The target is a LAGLIDADG homing endonuclease domain-containing protein from a Candidatus Woesearchaeota archaeon.

Target sequence (residues carry no prefix): MLTKLTFQGVLNLRTKKEGNGEAVIYTYKLIHLPKKDKIRFFYALKGRNGKKGILERLKIEQLGRTVLLASANKEKELDEFFAYWRCKPKKTRVKLL

Starting antibody Fv (heavy chain H: and light chain L:, each numbered sequentially): VH: EVQLVESGGGLVQPGGSLRLSCAASGFTFSDYDMSWVRQAPGKGLEWVSLISSSSITNYADSVKGRFIISRDNSKNTLYLQMNSLRAEDTAVYYCARIIYGILLNVWGQGTTVTVSS VL: DIQLTQSPSFLSASVGDRVTITCRASQGSTIHVAWYQQKPGKAPKLLIYGGITLRSGVPSRFSGSGSGTEFKLTISSLQPEDFATYYCQQDEDDYSFTFGQGTRLEIK

Predicted structure:
């Protein structure tokens, strides 16, 4: 049973026709962050009391604990988000068929 | 193009009131937290207030109880109701869009409030 | 509340000089330092965020560094258009923030 969330994430992007079928997979680490900043990062990612997180705002699919799937037209803003947190994610470019 | 345009500034006597508006365009206004920042003549930047995308608010101590931030997402407009104005409230008031928690990545050009007899 | 102190408050330098502006927080520690440039009569513009990252379109002569309670903005080769006042910004939570008092940079 491979990645039920991954399949649904791909379907969501294809159904919405975002990014002309081009997408980027982001894999990241948080080991460089102090504990309080890891917590603030998770809230910035997923949202917190009265504030939208970036996953909801940009409609980014989470494929795993530290793995995101974003359509290519969201890449610039997601790159800025990771830079804000001093993350250097691994980016894998894909085309959704 | 992302834009913020402030209005509603002017001359007002001490104890008076003004309402500032900030018209937003070029982005989904309801997704973003917003802030007011002011700058007295010849002085530095001072945070005034913020409002989250879900209308949670906070204020600098210098304005608590006198200023009310609000937003109307259907009109893409941010407001600042300023009551019981004092001479020290004289400033240019900037509207700014917040991203990632505290970054003010878009600013309006400001509107001037002068509180004087 | 956190107080941010910038040094120097005023700086006069020549075109081509390397200049450094320091921002110190009174307490706390975070990576959420930002730097803004404000030219006379204009709104501030975001230059650097996360303490070290240039906003797109900012010249590479600008750089940010630091950690803990001390952060620096450096201009490696000062240009005439860099005449401005520079502000640092920080918060300890996501519902309030503060600015440093500013550093006015004058070009000789």
């Amino acid at each position: 049973m491979l990645t039920k969330l991954t399949f649904q994430g791909v379907l969501n992007l294809r159904t919405k026709k975002e990014g002309n079928g081009e997408a980027v997979i982001y894999t990241y680490k948080l080991i460089h962050l102090p504990k309080k900043d890891k917590i603030r990062f998770f809230y910035a990612l997923k949202g917190r009391n009265g504030k939208k997180g970036i996953l909801e705002r940009l409609k980014i699919e989470q494929l795993g604990r530290t793995v995101l799937l974003a359509s290519a037209n969201k890449e610039k803003e997601l790159d800025e988000f990771f830079a804000y947190w001093r993350c250097k994610p691994k980016k894998t470019r894909v085309k959704l068929l | 193009e992302v834009q913020l345009v402030e209005s509603g500034g002017g001359l007002v006597q001490p104890g008076g009131s003004l309402r500032l508006s900030c018209a937003a365009s070029g982005f989904t206004f309801s997704d973003y937290d917003m802030s007011w920042v002011r700058q007295a003549p010849g002085k530095g930047l001072e945070w005034v207030s913020l409002i989250s995308s879900s209308s949670i608010t906070n204020y600098a101590d210098s304005v608590k109880g006198r200023f009310i931030i609000s937003r109307d997402n259907s009109k893409n407009t941010l407001y600042l109701q300023m009551n019981s104005l004092r001479a020290e409230d004289t400033a240019v008031y900037y509207c700014a869009r917040i991203i990632y928690g505290i970054l003010l990545n878009v600013w309006g050009q400001g509107t001037t409030v002068t509180v004087s007899s | 509340d956190i107080q941010l102190t910038q040094s120097p408050s005023f700086l006069s330098a020549s075109v081509g000089d390397r200049v450094t502006i320091t921002c110190r927080a009174s307490q706390g520690s975070t990576i959420h330092v930002a730097w803004y440039q404000q030219k006379p009569g204009k709104a501030p513009k975001l230059l650097i965020y996360g303490g070290i990252t240039l906003r797109s379109g900012v010249p590479s002569r600008f750089s940010g560094s630091g950690s803990g309670t001390e952060f620096k903005l450096t201009i490696s080769s000062l240009q005439p258009e860099d005449f401005a006042t520079y502000y640092c910004q920080q918060d300890e939570d996501d519902y309030s923030f503060t600015f440093g008092q500013g550093t006015r940079l004058e070009i000789k």

The complexes are all computer models, so every structure and binding outcome here is predicted rather than measured.

## Step 1: H:Ile102

Methionine goes in place of H:Ile102, a CDR-H3 residue that only grazes Tyr84. The thing to know about this replacement is that it strengthens the predicted interaction, so it is kept.

The backbone of H:Met102 hydrogen-bonds to Tyr84, while L:His32 loses its bond to that residue. H:Tyr100 gains contact with Ile54 and a hydrogen bond to Glu80, and L:Ile31 reaches Leu33. The unbranched side chain may help indirectly, by letting the loop settle.

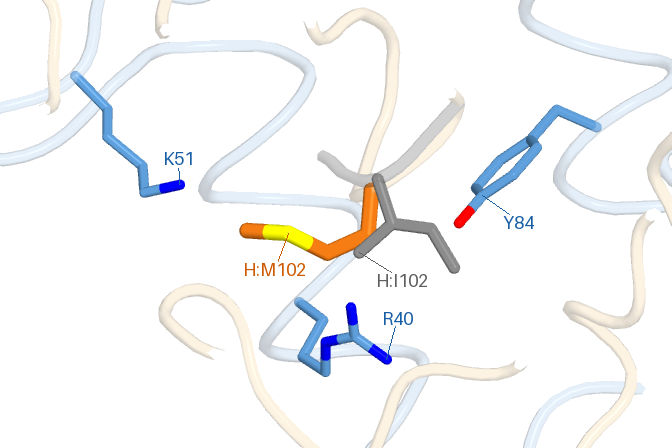
Methionine in place of H:Ile102 near Arg40, Lys51 and Tyr84, with the old side chain gray, the new one orange and target residues blue. Dashes in these pictures mark polar contacts in a single prediction; a bond that most other predictions lack is treated as absent in the text.

## Step 2: L:Ile52 and L:Asp94

Threonine goes in place of both L:Ile52, which brushes Arg86 from CDR-L2, and L:Asp94 in CDR-L3, which salt-bridges Arg40 and hydrogen-bonds to Lys51 through its backbone. The predicted verdict is a badly impaired binder, and both are dropped.

L:Thr52 still brushes Arg86, but L:Thr94 has no lasting contact. The lost charge pairing is the likelier cause, though this step cannot separate the replacements.

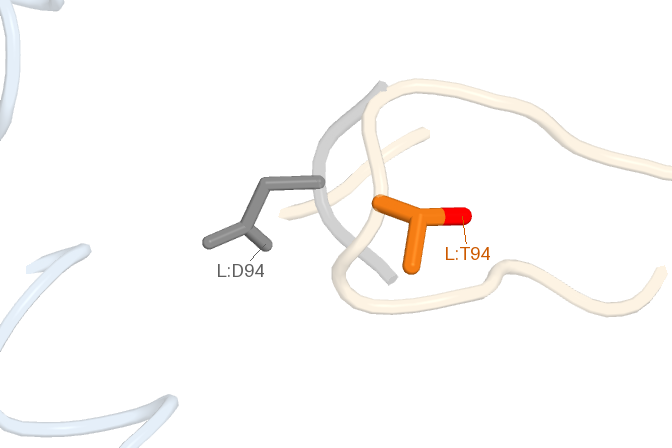
Threonine in place of L:Asp94, with the old binder laid onto the new pose and no target residue close enough to draw.

## Step 3: L:Thr53

Glutamate goes in place of L:Thr53, which rests against Ala83 from CDR-L2. In the model, this binder performs like the best design so far, and threonine stays.

Glutamate lies against Ala83 too, and its charge finds no partner, which probably explains the tie.

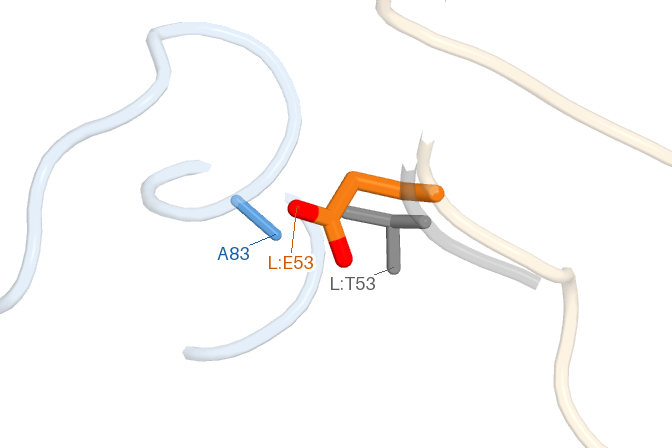
Glutamate in place of L:Thr53, beside Ala83.

## Step 4: L:Tyr49

Lysine goes in place of L:Tyr49, a framework residue lying against Glu80, Ala83 and Tyr84. With this replacement, predicted affinity is preserved, and tyrosine stays.

Lysine trades that packing for a salt bridge to Glu80, while H:Tyr100 loses its Ile54 contact and its hydrogen bonds to Glu77 and Glu80. Gain and losses appear to cancel.

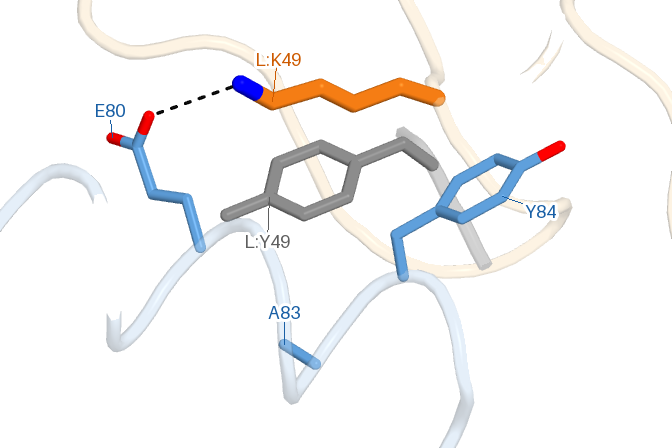
Lysine in place of L:Tyr49, with Glu80, Ala83 and Tyr84.

## Step 5: H:Tyr100 and L:Asp93

Arginine goes in place of H:Tyr100, and valine in place of L:Asp93. The CDR-H3 tyrosine nestles among Ile54, Glu77, Glu80, Phe81 and Tyr84, hydrogen-bonding to Glu80 and the Glu77 backbone. The CDR-L3 aspartate bonds to Arg40 through its own backbone. Together, the replacements sharply decrease predicted affinity and are discarded.

The complex is too uncertain to read new contacts from. Removing the well-packed ring is a plausible cause, but valine may contribute.

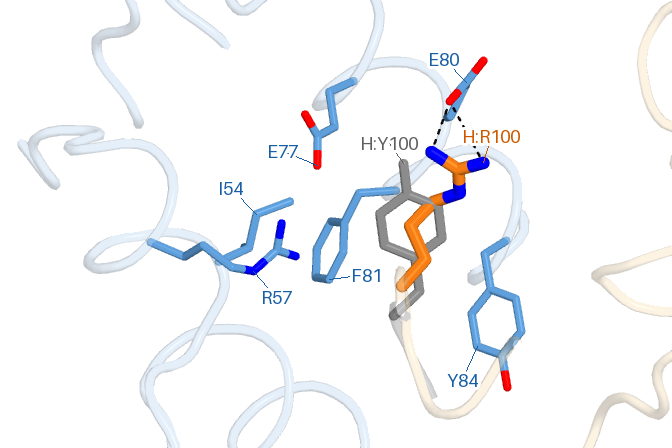
Arginine in place of H:Tyr100, with Ile54, Arg57, Glu77, Glu80, Phe81 and Tyr84.

## Step 6: H:Ser54

Leucine goes in place of H:Ser54, a CDR-H2 residue that touches Gly50 and hydrogen-bonds to its backbone. This leaves the predicted interaction essentially alone, so it is not adopted.

Leucine keeps the packing without the hydrogen bonds, and L:His32 gains a bond to Asp37. The serine hydroxyl seems dispensable.

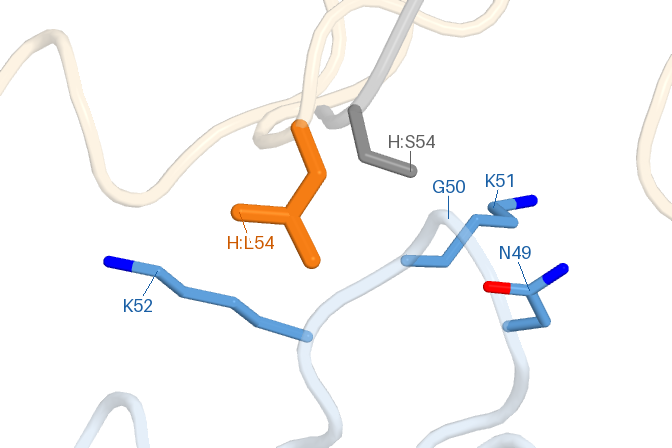
Leucine in place of H:Ser54, along Asn49, Gly50, Lys51 and Lys52.

## Step 7: H:Ser53

Threonine goes in place of H:Ser53, which hydrogen-bonds from CDR-H2 to the backbones of Gly50 and Lys52. The computed verdict is an improved binder, which becomes the best design so far.

Threonine keeps those bonds and also presses against Lys52. Its extra methyl group probably adds packing at no cost to the hydroxyl.

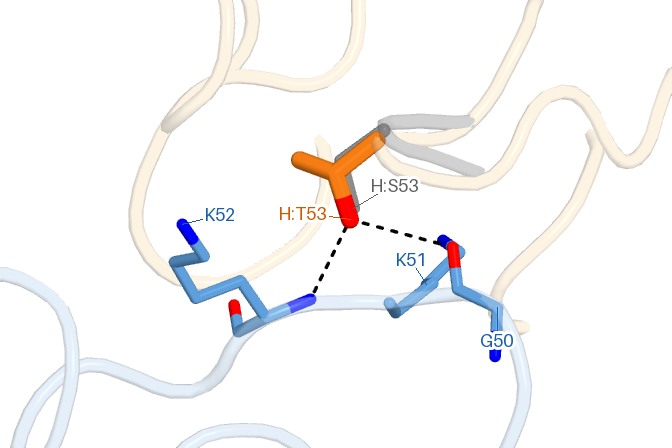
Threonine in place of H:Ser53, with Gly50, Lys51 and Lys52.

## Step 8: L:His32 and L:Asp93

Arginine goes in place of L:His32, which lies against Tyr84 and Trp85 from CDR-L1, and serine in place of L:Asp93, whose backbone bonds to Arg40. This binder is predicted to match the best design so far, and neither is kept.

Serine preserves the backbone bond. Arginine keeps the aromatic contacts and salt-bridges Asp37, but sits near the positive Arg40, so repulsion may offset attraction. H:Thr53 also loses its backbone-to-backbone bond with Gly50, and L:Asp94 its packing against Arg40.

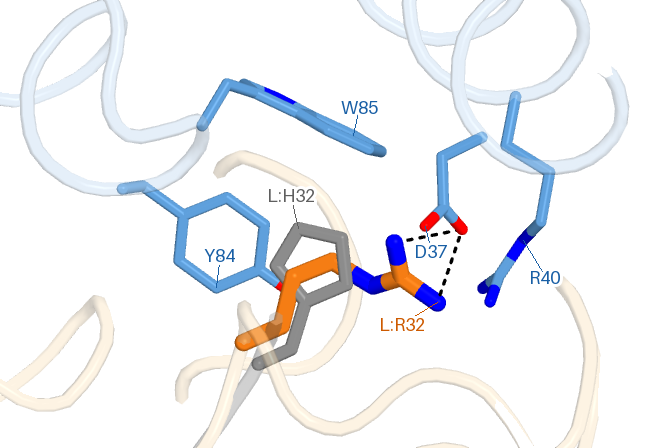
Arginine in place of L:His32, with Asp37, Arg40, Tyr84 and Trp85.

## Step 9: H:Ser54 and L:Arg55

Glycine goes in place of H:Ser54, which touches Gly50 and bonds to it backbone to backbone. Lysine goes in place of L:Arg55, a CDR-L2 residue with no stable target contact. Where both are made, predicted affinity climbs, and the pair is carried forward.

Glycine retains the backbone bond, and lysine stays clear of the target. H:Asp33 loses packing against Lys51, and H:Thr53 a backbone bond with Gly50. These contacts do not explain the gain, and neither replacement can be credited alone.

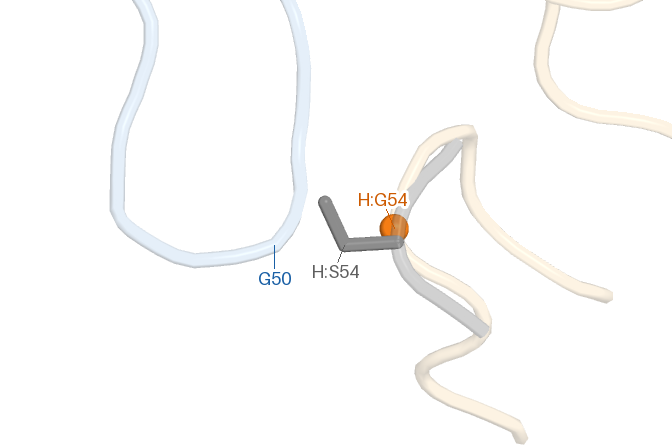
Glycine in place of H:Ser54, beside Gly50.

## Step 10: H:Tyr100

Arginine alone goes in place of H:Tyr100, which contacts Ile54, Glu77, Glu80, Phe81 and Tyr84 and hydrogen-bonds to Glu80 and, through its backbone, Trp85. The replacement decreases predicted affinity, so tyrosine stays.

Arginine merely grazes Phe81 and pairs with neither glutamate. H:Ile99 leaves Arg57 and H:Met102 loses its Tyr84 bond, although CDR-L1 gains contacts with Tyr84 and Arg86. A flexible, charged chain apparently fills this site less well than a ring.

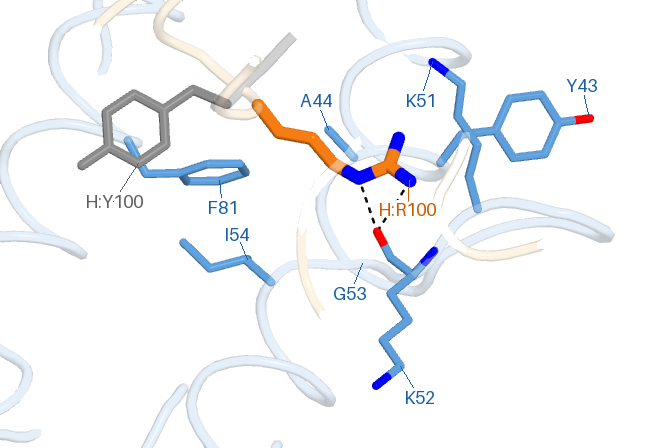
Arginine in place of H:Tyr100, with Tyr43, Ala44, Lys51, Lys52, Ile54 and Phe81.

## Step 11: L:Tyr95

Aspartate goes in place of L:Tyr95, which leans on Lys51 from CDR-L3. The predicted interaction is about unchanged, and the replacement is set aside.

Aspartate makes no lasting contact despite the positive charges nearby, and L:Asp94 loses its backbone bond to Lys51. Those contacts seem to contribute little.

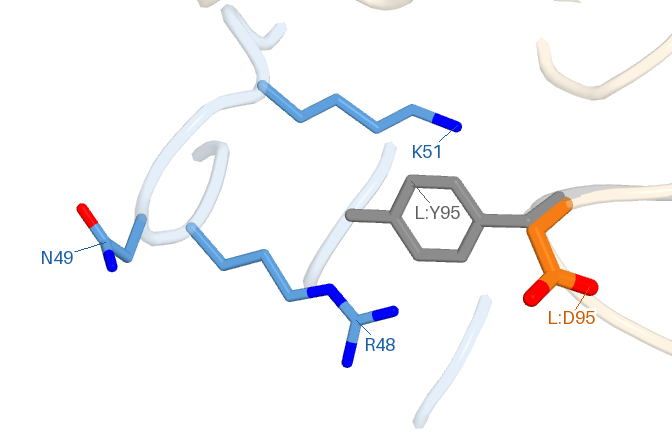
Aspartate in place of L:Tyr95, near Arg48, Asn49 and Lys51.

## Step 12: H:Tyr32 and L:Asp91

Tryptophan goes in place of H:Tyr32, which packs against and hydrogen-bonds to Arg57 from CDR-H1. Asparagine goes in place of L:Asp91, which salt-bridges Arg40 and bonds to Tyr84 from CDR-L3. The modeled verdict is an impaired binder, so both are dropped.

Tryptophan keeps only the packing, and asparagine just skims its partners. H:Gly101 gains a backbone bond to Tyr84, but H:Ile99 leaves Arg57, and H:Tyr100 loses its Glu77 contact and Glu80 bond. Either the missing hydroxyl or the missing charge could be responsible.

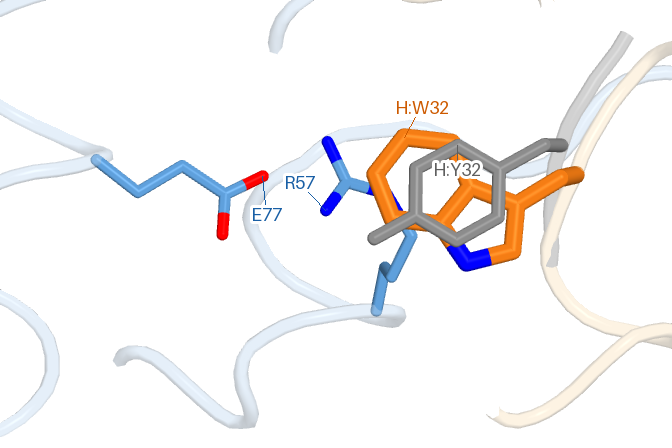
Tryptophan in place of H:Tyr32, with Arg57 and Glu77.

## Step 13: H:Ser52

Threonine goes in place of H:Ser52, a CDR-H2 residue that bonds to the Gly50 backbone and touches Lys51. This binder is expected to perform like the best design so far, and serine stays.

The contacts are the same, so the added methyl group apparently finds nothing new to touch.

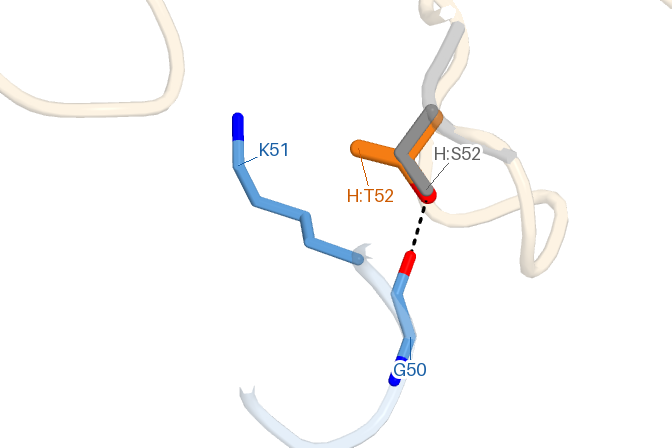
Threonine in place of H:Ser52, with Gly50 and Lys51.

## Step 14: L:Ser56

Tyrosine goes in place of L:Ser56, which brushes Lys76 from CDR-L2. Predicted affinity holds steady, and the replacement is not kept.

The ring makes no stable contact, suggesting that this position is too peripheral for extra bulk to help.

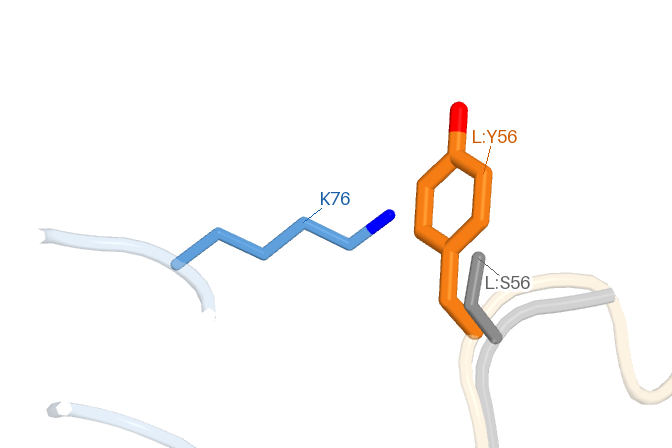
Tyrosine in place of L:Ser56, near Lys76.

## Step 15: L:Asp94

Isoleucine goes in place of L:Asp94, which salt-bridges Arg40 and Arg48 and bonds to Lys51 through its backbone. This lowers predicted affinity, so aspartate stays.

Isoleucine instead packs against Tyr43. L:Ile31 gains contact with Leu33, and L:Asp93 loses its Arg40 bond. Nonpolar contact seems a poor trade for the salt bridges, consistent with the threonine in step 2.

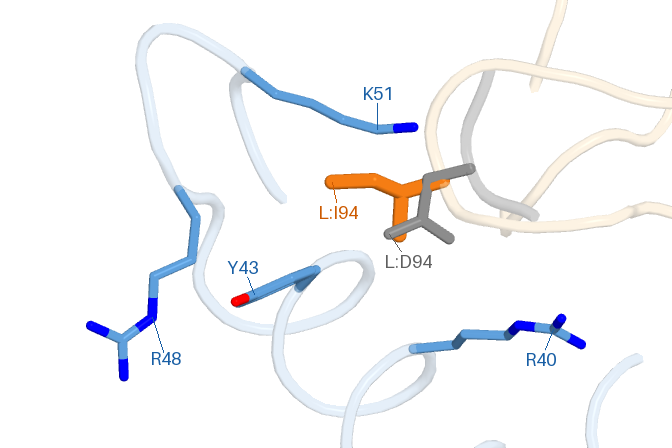
Isoleucine in place of L:Asp94, with Arg40, Tyr43, Arg48 and Lys51.

## Step 16: H:Tyr100

Phenylalanine goes in place of H:Tyr100, which sits among Ile54, Glu77, Glu80, Phe81 and Tyr84 and bonds to Glu80 and Trp85. The predicted interaction stays about the same, and tyrosine is retained.

Phenylalanine keeps the packing without those hydrogen bonds. H:Ile99 leaves Arg57 and H:Met102 loses its Tyr84 bond, while L:His32 gains one. Compared with arginine, this suggests that the ring matters more than the hydroxyl.

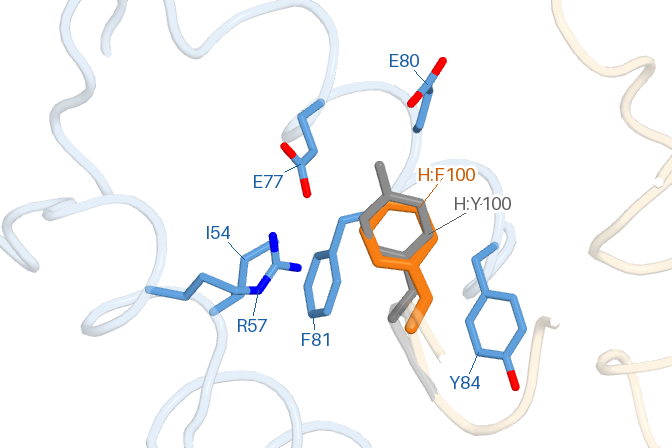
Phenylalanine in place of H:Tyr100, with Ile54, Arg57, Glu77, Glu80, Phe81 and Tyr84.

## The resulting design

The best design overall comes from step 9 and carries H:Thr53, H:Gly54, H:Met102 and L:Lys55. It is predicted to bind far better than the starting antibody, with a confidently modeled interface.

Final sequence: VH: EVQLVESGGGLVQPGGSLRLSCAASGFTFSDYDMSWVRQAPGKGLEWVSLISTGSITNYADSVKGRFIISRDNSKNTLYLQMNSLRAEDTAVYYCARIIYGMLLNVWGQGTTVTVSS VL: DIQLTQSPSFLSASVGDRVTITCRASQGSTIHVAWYQQKPGKAPKLLIYGGITLKSGVPSRFSGSGSGTEFKLTISSLQPEDFATYYCQQDEDDYSFTFGQGTRLEIK

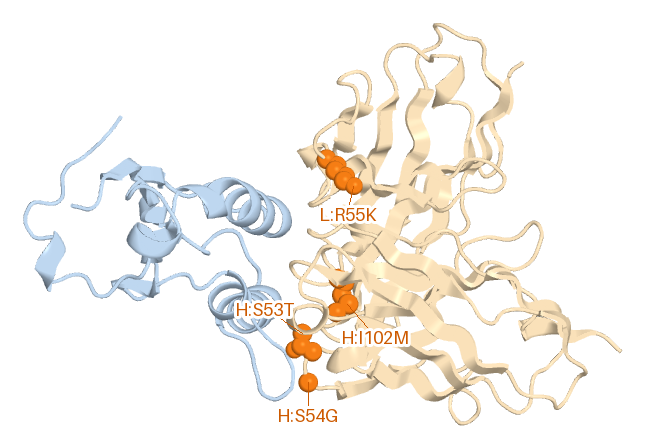
The whole final complex, with the target pale blue, the binder pale orange and the side chains that differ from the start as orange spheres.

## What this target wants

The predictions favor an aromatic ring at H:100, against Ile54, Phe81 and Tyr84, with methionine over isoleucine at H:102. They favor aspartate at L:94, facing Arg40 and Arg48. L:Asp91 and H:Tyr32 also look worth keeping for Arg40 and Arg57, though they are only tested together.

Along the Gly50 to Lys52 loop, the models favor small side chains that allow hydrogen bonds to the target's backbone, particularly threonine at H:53. Glycine at H:54 is supported only alongside L:Lys55. The untested H:Asp31 and H:Asp33 pair with Lys52 and Lys51.

The predictions argue against arginine at H:100 and uncharged residues at L:94. They show no benefit from extra bulk at L:56, unpaired charges, or new salt bridges that come at the cost of existing contacts.